The target is NrdH-redoxin from a Chloroflexota bacterium.

Target sequence: MNNSDIKFYTATWCGYCQSLKAFMDRNEINYSSFDIDENPDKIDDLYKYQNGGRTIPMLVYSDDDHQVNPKPNDVLKKIQSLN

Starting binder sequence: SELRERALRAVERIIREHRENPDFSQEDVERIAEEYGVSPFLAQLVYFALEMDEDVLYEIAEEGYDSDEADEEFREELYRALELLKQ

Here is the predicted structure of the unmutated complex.
């Protein structure tokens, strides 16, 4: 709805990623997907935000804040704070 | 298939242990999937449903998804996992 700059780091084998994607689609949250198997250089972003961690799913917001494997309510709260 | 049946048995155990252990976590999901020799994918969908949003699993089953393709066997597997959640 309001934040088209959300970056969603994902992979097809990741059940948490598919669940989060379905949640975001249901709530009409816009994002750009980066599948880390198709974009292996994007793994560097995981290391950057996570200080060496590489956990997915990860969301990065327009203010450069990030969330790793977030709960749905925390995603909604963050989006509201950016409005 | 045998892998799908094993994945459903892993899910059944995850649901049971989640109900019995308030400290059950994502690491337990991974451990159980490994013990059953299956991909943790279905177990992760189920854990998300248990912890966060059960409706998401139902919607994945109904509408498919951006998995490589909607697959009748996988859809049936999801409905069976949903039945286990209702028990």
């Amino acid at each position: 709805m309001n934040n088209s700059d959300i970056k969603f780091y994902t992979a097809t084998w990741c059940g948490y990623c598919q669940s989060l994607k379905a949640f975001m689609d249901r709530n009409e949250i816009n994002y750009s997907s980066f599948d880390i198997d198709e974009n292996p250089d994007k793994i560097d972003d995981l290391y950057k935000y996570q200080n060496g961690g590489r956990t997915i799913p990860m969301l990065v917001y327009s203010d450069d804040d990030h969330q790793v494997n977030p709960k749905p309510n925390d995603v909604l709260k963050k989006i509201q704070s950016l409005n | 298939s045998e892998l799908r049946e094993r994945a459903l048995r892993a899910v059944e155990r995850i649901i049971r242990e989640h109900r019995e252990n308030p400290d059950f976590s994502q690491e337990d999901v991974e451990r159980i999937a490994e013990e059953y020799g299956v991909s943790p994918f279905l177990a992760q969908l189920v854990y998300f449903a248990l912890e966060m949003d059960e409706d998401v699993l139902y919607e994945i089953a109904e509408e498919g998804y951006d998995s490589d393709e909607a697959d009748e066997e996988f859809r049936e597997e999801l409905y069976r996992a949903l039945e286990l959640l209702k028990q």

All structures and binding outcomes here were predicted by computer, and none was measured.

The first design made the change F48V, and predicted affinity was lower. Phe48, on the binder's third helix, had rested against the target's Ser19, Leu20 and Pro72. Valine kept Ser19 and touched Tyr16 but no longer reached Leu20 or Pro72, while binder Ile60 picked up target Gln18. The short, branched side chain probably covered too little of the patch that the ring had filled. The starting binder remained the working design.

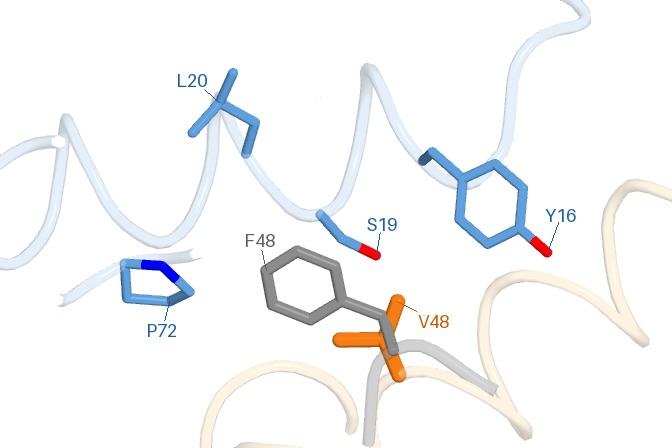
F48V beside target Tyr16, Ser19, Leu20 and Pro72, with the old side chain in gray, the new one in orange and the target's residues in blue. These views use one predicted model apiece and draw its polar contacts as dashes; the description keeps to bonds found in a majority of the models.

L45Y, on the same helix, gave much lower predicted affinity and was dropped. Leu45 had lain against target Gly15, and with tyrosine there the complex could not be modelled reliably. Glycine has no side chain, so a partner can sit very close to its backbone, and a large, rigid ring may not have fitted at that distance.

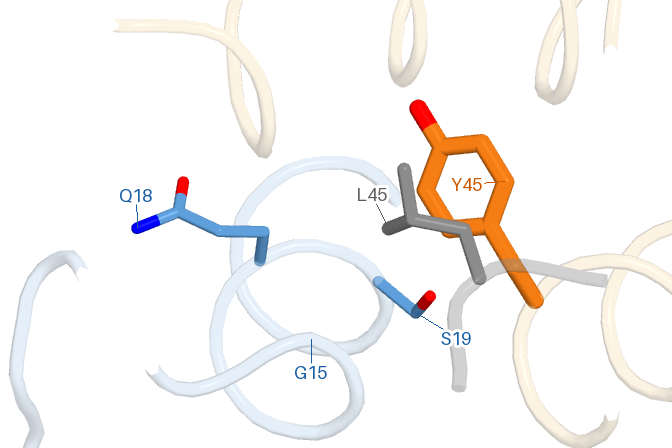
L45Y with target Gly15, Gln18 and Ser19.

With L45H, predicted affinity was also lower, though less severely. Histidine kept the leucine's contact with target Gly15, and binder Tyr65 came to lie against target Gln18, so no lost contact explained the decline. This spot may suit an aliphatic side chain better than a ring with a polar group. Leu45 stayed.

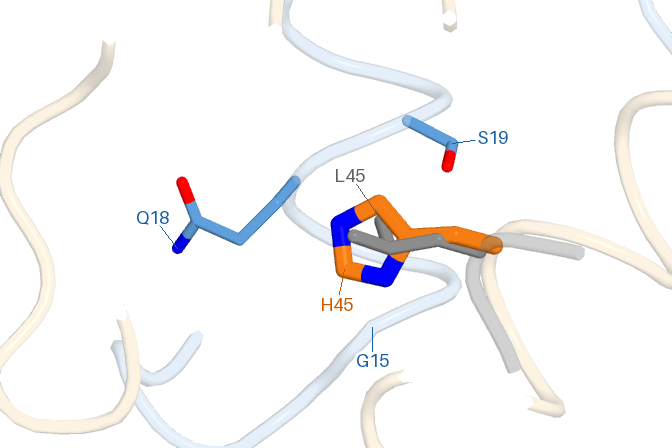
L45H near target Gly15, Gln18 and Ser19.

The next design, F48Y/K86R, had far lower predicted affinity and was set aside. No dependable binding arrangement emerged. Tyrosine added a hydroxyl to the ring that had met target Ser19, Leu20 and Pro72, whereas Lys86, on the binder's fifth helix, had made no lasting contact with the target. Its location made position 48 the likelier cause, but the changes were not separated.

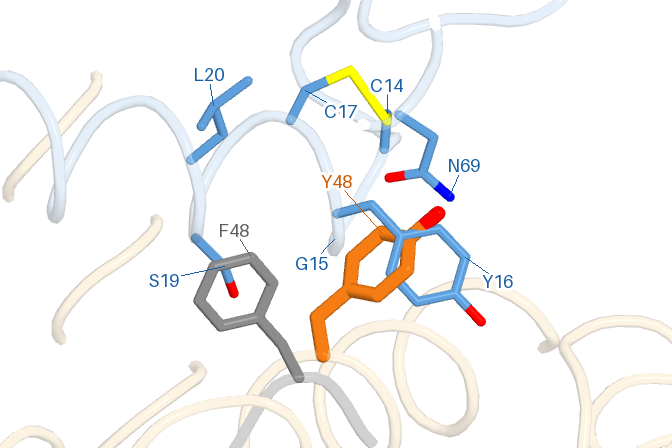
F48Y, overlaid on the earlier design's pose, with target Cys14, Gly15, Tyr16, Cys17, Ser19, Leu20 and Asn69.

Q44D lowered predicted affinity sharply. Gln44, on the binder's third helix, had hydrogen-bonded to the backbone of target Gly15 while lying against that residue and Tyr16. With aspartate, the binder's placement became uncertain. Aspartate is shorter, carries a charge and cannot donate a hydrogen bond as an amide does, and any of these differences could have spoiled a close approach to the backbone. The change was rejected.

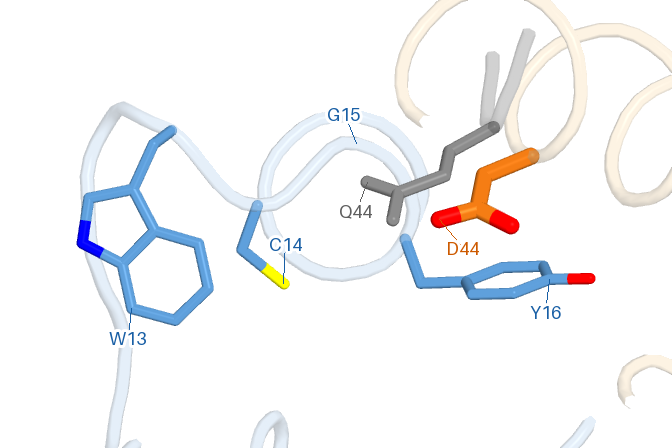
Q44D next to target Trp13, Cys14, Gly15 and Tyr16.

Predicted affinity was much lower for Q44M as well, and the complex again could not be placed with confidence. Methionine has roughly glutamine's reach but lacks its amide. Taken with the aspartate result, this suggested that the hydrogen bond to target Gly15 needed both the length and the neutral polar tip of glutamine. The working design kept Gln44.

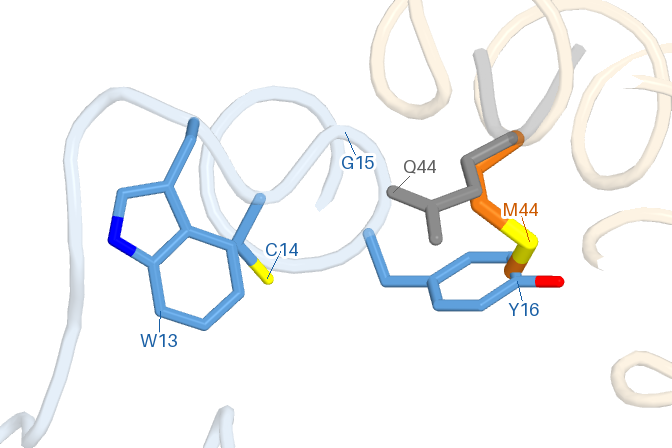
Q44M, superposed on the earlier design's pose, with target Trp13, Cys14, Gly15 and Tyr16.

F41Y brought a large drop in predicted affinity. Phe41, also on the third helix, had nestled against target Trp13, Cys14, Gly15 and Gln18, where a loop runs into a helix. The tyrosine version had no trustworthy bound structure. Since only a hydroxyl was added, the site probably lacked either room for that group or a hydrogen-bond partner to offset burying it. Phenylalanine was retained.

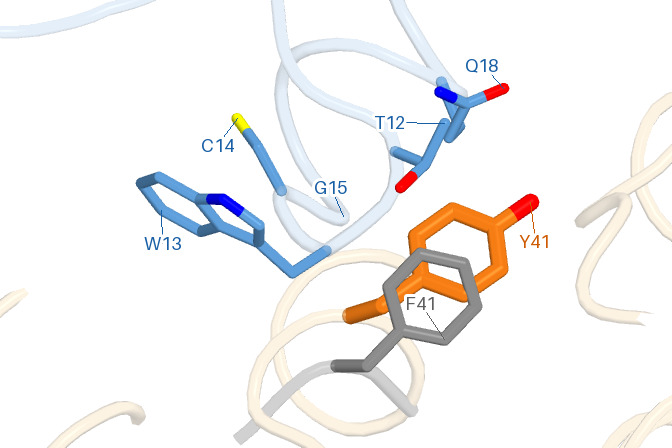
F41Y, laid onto the earlier design's pose, with target Thr12, Trp13, Cys14, Gly15 and Gln18.

For D53E, predicted affinity was far lower, and the change was discarded. Asp53, in the loop between the binder's third and fourth helices, had formed a salt bridge with target Arg26. Glutamate preserved the charge, yet no reliable complex was found. Its extra methylene may have misplaced the carboxylate or disturbed the loop, where aspartate often helps to hold a turn.

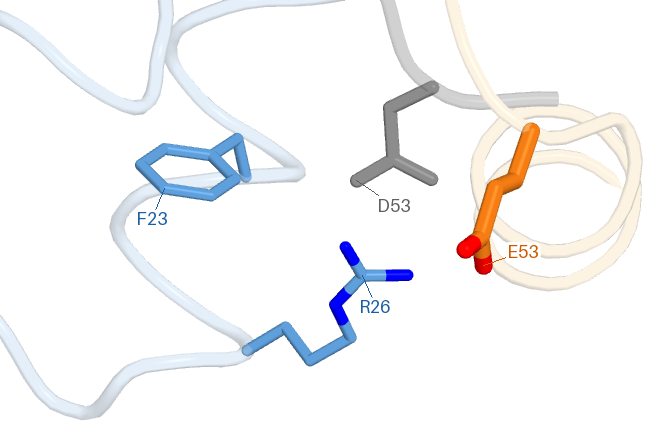
D53E, overlaid on the earlier design's pose, with target Phe23 and Arg26.

F41E/E59D left predicted affinity much lower too, with the binding mode unresolved. The first change put a charge in place of the ring that had covered the target from Trp13 to Gly15. The second shortened Glu59, on the binder's fourth helix, which had lain along target Arg26 and made a salt bridge with it. Either could have done harm, and neither was kept.

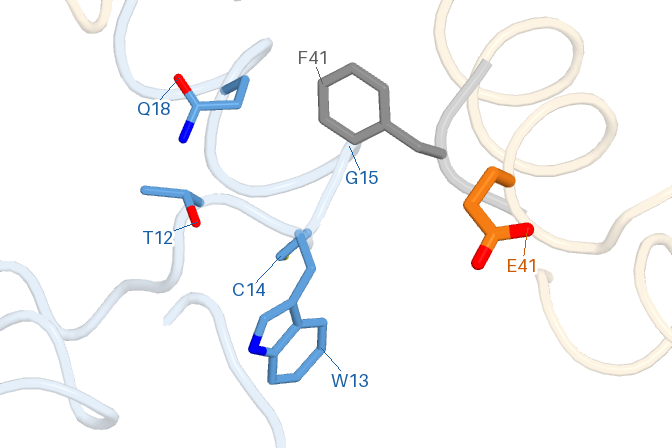
F41E, set on the earlier design's pose, with target Thr12, Trp13, Cys14, Gly15 and Gln18.

The pair F41Y/Q44N had far lower predicted affinity and was abandoned. It gave no credible bound arrangement. Asparagine kept the amide of Gln44 on a shorter stem, which might have fallen short of the target's Gly15 backbone. However, F41Y had produced a comparable loss alone, so this design said little about asparagine.

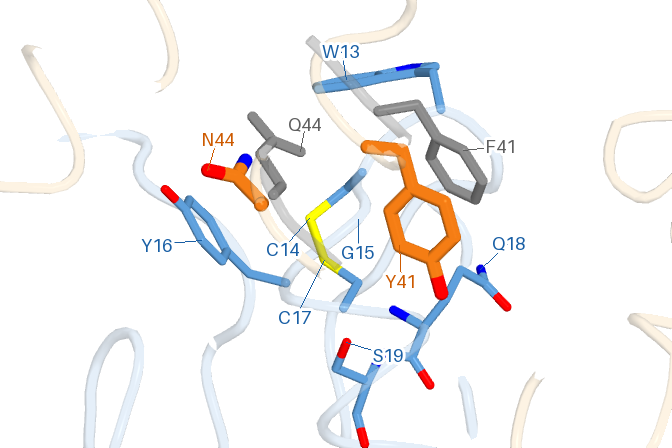
F41Y/Q44N, superposed on the earlier design's pose, with target Trp13, Cys14, Gly15, Tyr16, Cys17, Gln18 and Ser19.

With Y47H/S67E, predicted affinity was higher, and this became the working design. Tyr47, on the binder's third helix, had leaned against target Tyr16. Histidine kept that contact and added a hydrogen bond to the same residue, as its ring nitrogens are well suited to do. Ser67, in a binder loop, had only grazed target Gln18, and glutamate there made no persistent contact. The new hydrogen bond was a plausible source of the gain, but neither change was tested alone.

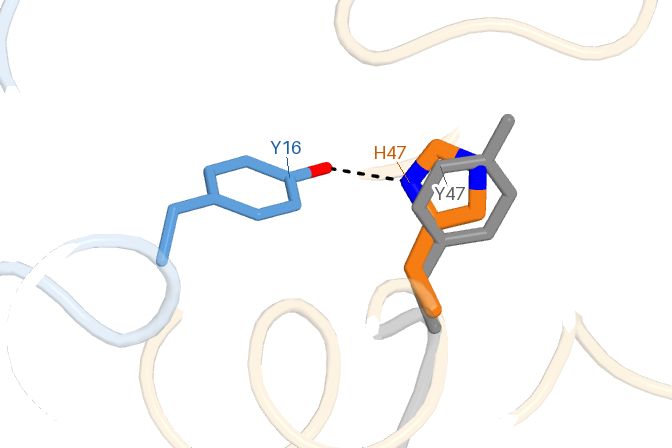
Y47H alongside target Tyr16.

M52G raised predicted affinity further and was carried forward. Met52, in the loop after the binder's third helix, had rested on target Lys71 and Pro72, and glycine gave up that packing. Other contacts appeared, however: binder Phe48 reached target Phe23, binder Glu51 lay against target Lys71, and binder Val56 met target Ala22. Removing the bulky side chain, or freeing the loop's backbone, seemed to let the neighbouring residues settle more closely onto the target.

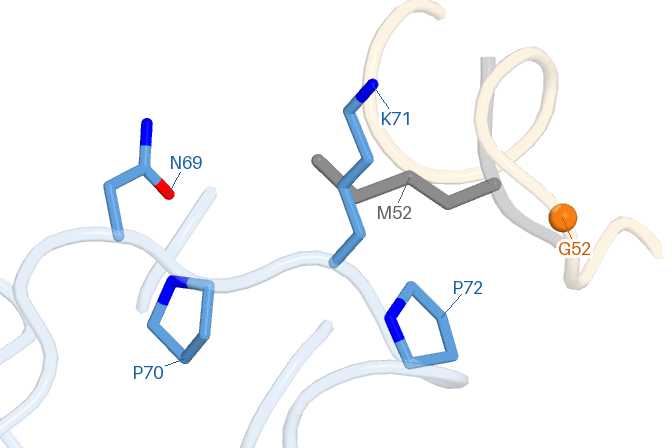
M52G with target Asn69, Pro70, Lys71 and Pro72.

Predicted affinity was higher again with E51N, which joined the working design. Glu51, at the end of the binder's third helix, had both touched target Lys71 and formed a salt bridge with it. Asparagine kept the touch and lost the bridge, so the contacts did not explain the gain. Exposed salt bridges often contribute little, and a short, neutral side chain may have suited this helix end better.

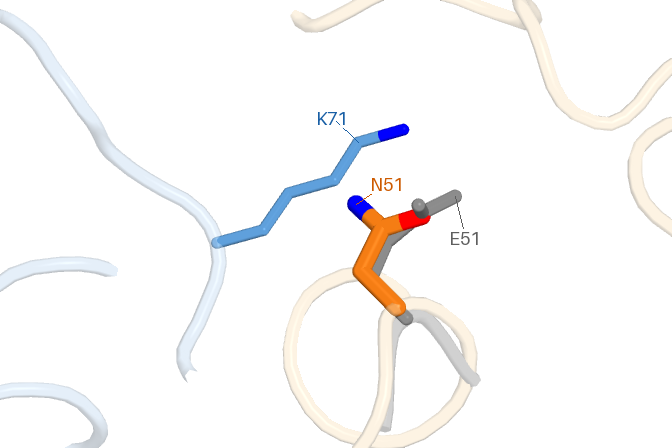
E51N beside target Lys71.

V29A/F48Y had lower predicted affinity than the working design and was not kept. Position 29, on the binder's second helix, only brushed target Tyr16 as either valine or alanine. Tyr48 held the phenylalanine's contacts with target Ser19, Leu20, Phe23 and Pro72 and added Tyr16, but binder Ile60 lost target Ala22. Both designs containing Tyr48 had now lost predicted affinity, which hinted that a hydroxyl was unwelcome in this largely nonpolar patch. Each carried a second change, though, and alanine could have loosened the binder's own packing.

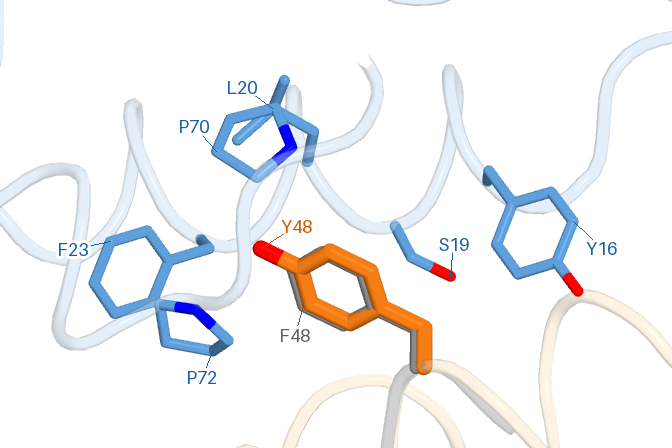
F48Y among target Tyr16, Ser19, Leu20, Phe23, Pro70 and Pro72.

Q44A/G52D sent predicted affinity far lower and was rejected. The binder could no longer be positioned reliably. Alanine removed the amide that had bonded to the target's Gly15 backbone, and aspartate added bulk and charge where Gly52 had just skimmed target Pro72. The loss agreed with earlier results at both positions but could not be assigned to either.

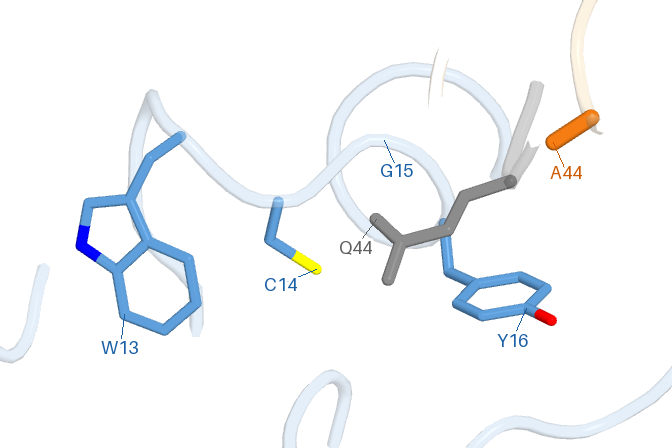
Q44A, laid onto the earlier design's pose, with target Trp13, Cys14, Gly15 and Tyr16.

L45H, made this time on the updated working design, lowered predicted affinity. Histidine kept the contact with target Gly15, reached Gln18, and hydrogen-bonded to both the Gly15 backbone and Ser19. Meanwhile, binder Val56 lost its packing against target Ala22 and Phe23. The new polar bonds apparently did not repay the cost of accommodating the ring, in keeping with the earlier histidine and tyrosine results. Leu45 remained.

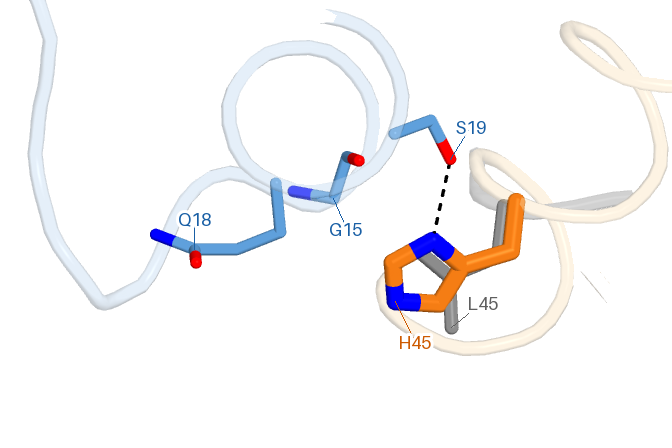
L45H with target Gly15, Gln18 and Ser19.

The best design overall carried Y47H/M52G/E51N/S67E. Its predicted affinity was far higher than that of the starting binder, and its interface was modelled with confidence.

Final binder sequence: SELRERALRAVERIIREHRENPDFSQEDVERIAEEYGVSPFLAQLVHFALNGDEDVLYEIAEEGYDEDEADEEFREELYRALELLKQ

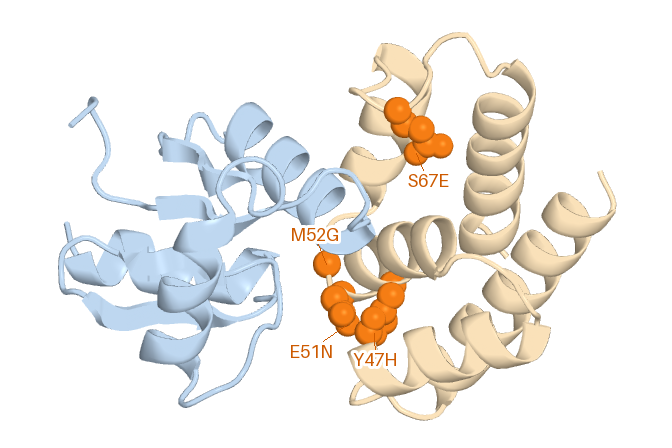
The whole final complex, with the target in pale blue, the binder in pale orange and the side chains that differ from the start as orange spheres.

Against this target, the predictions favored a binder whose third helix fitted closely along the stretch from Trp13 to Phe23. On the binder, that meant phenylalanine at 41 against target Trp13, Cys14, Gly15 and Gln18, glutamine at 44 to bond to the Gly15 backbone, and leucine at 45 over Gly15. Phenylalanine at 48 covered target Ser19, Leu20, Phe23 and Pro72. Histidine at 47, bonded to target Tyr16, was favored in combination with Glu67. Near target Lys71 and Pro72, the preference was for neutral asparagine at binder position 51 and glycine at 52. Target Arg26 was met by binder Asp53 and Glu59, with the shorter acid preferred at 53. Binder Gln26, on target Tyr16 and Asn69, and binder Val56 and Ile60, around target Ala22, completed the interface but were never varied.

The predictions argued against a hydroxyl on the ring at binder position 41, and less certainly at 48. They also disfavored losing the amide at 44, a polar ring at 45, a small side chain at 48 and a longer acid at 53. Added hydrogen bonds or salt bridges did not guarantee higher predicted affinity, and the fit of the surrounding residues seemed to matter at least as much.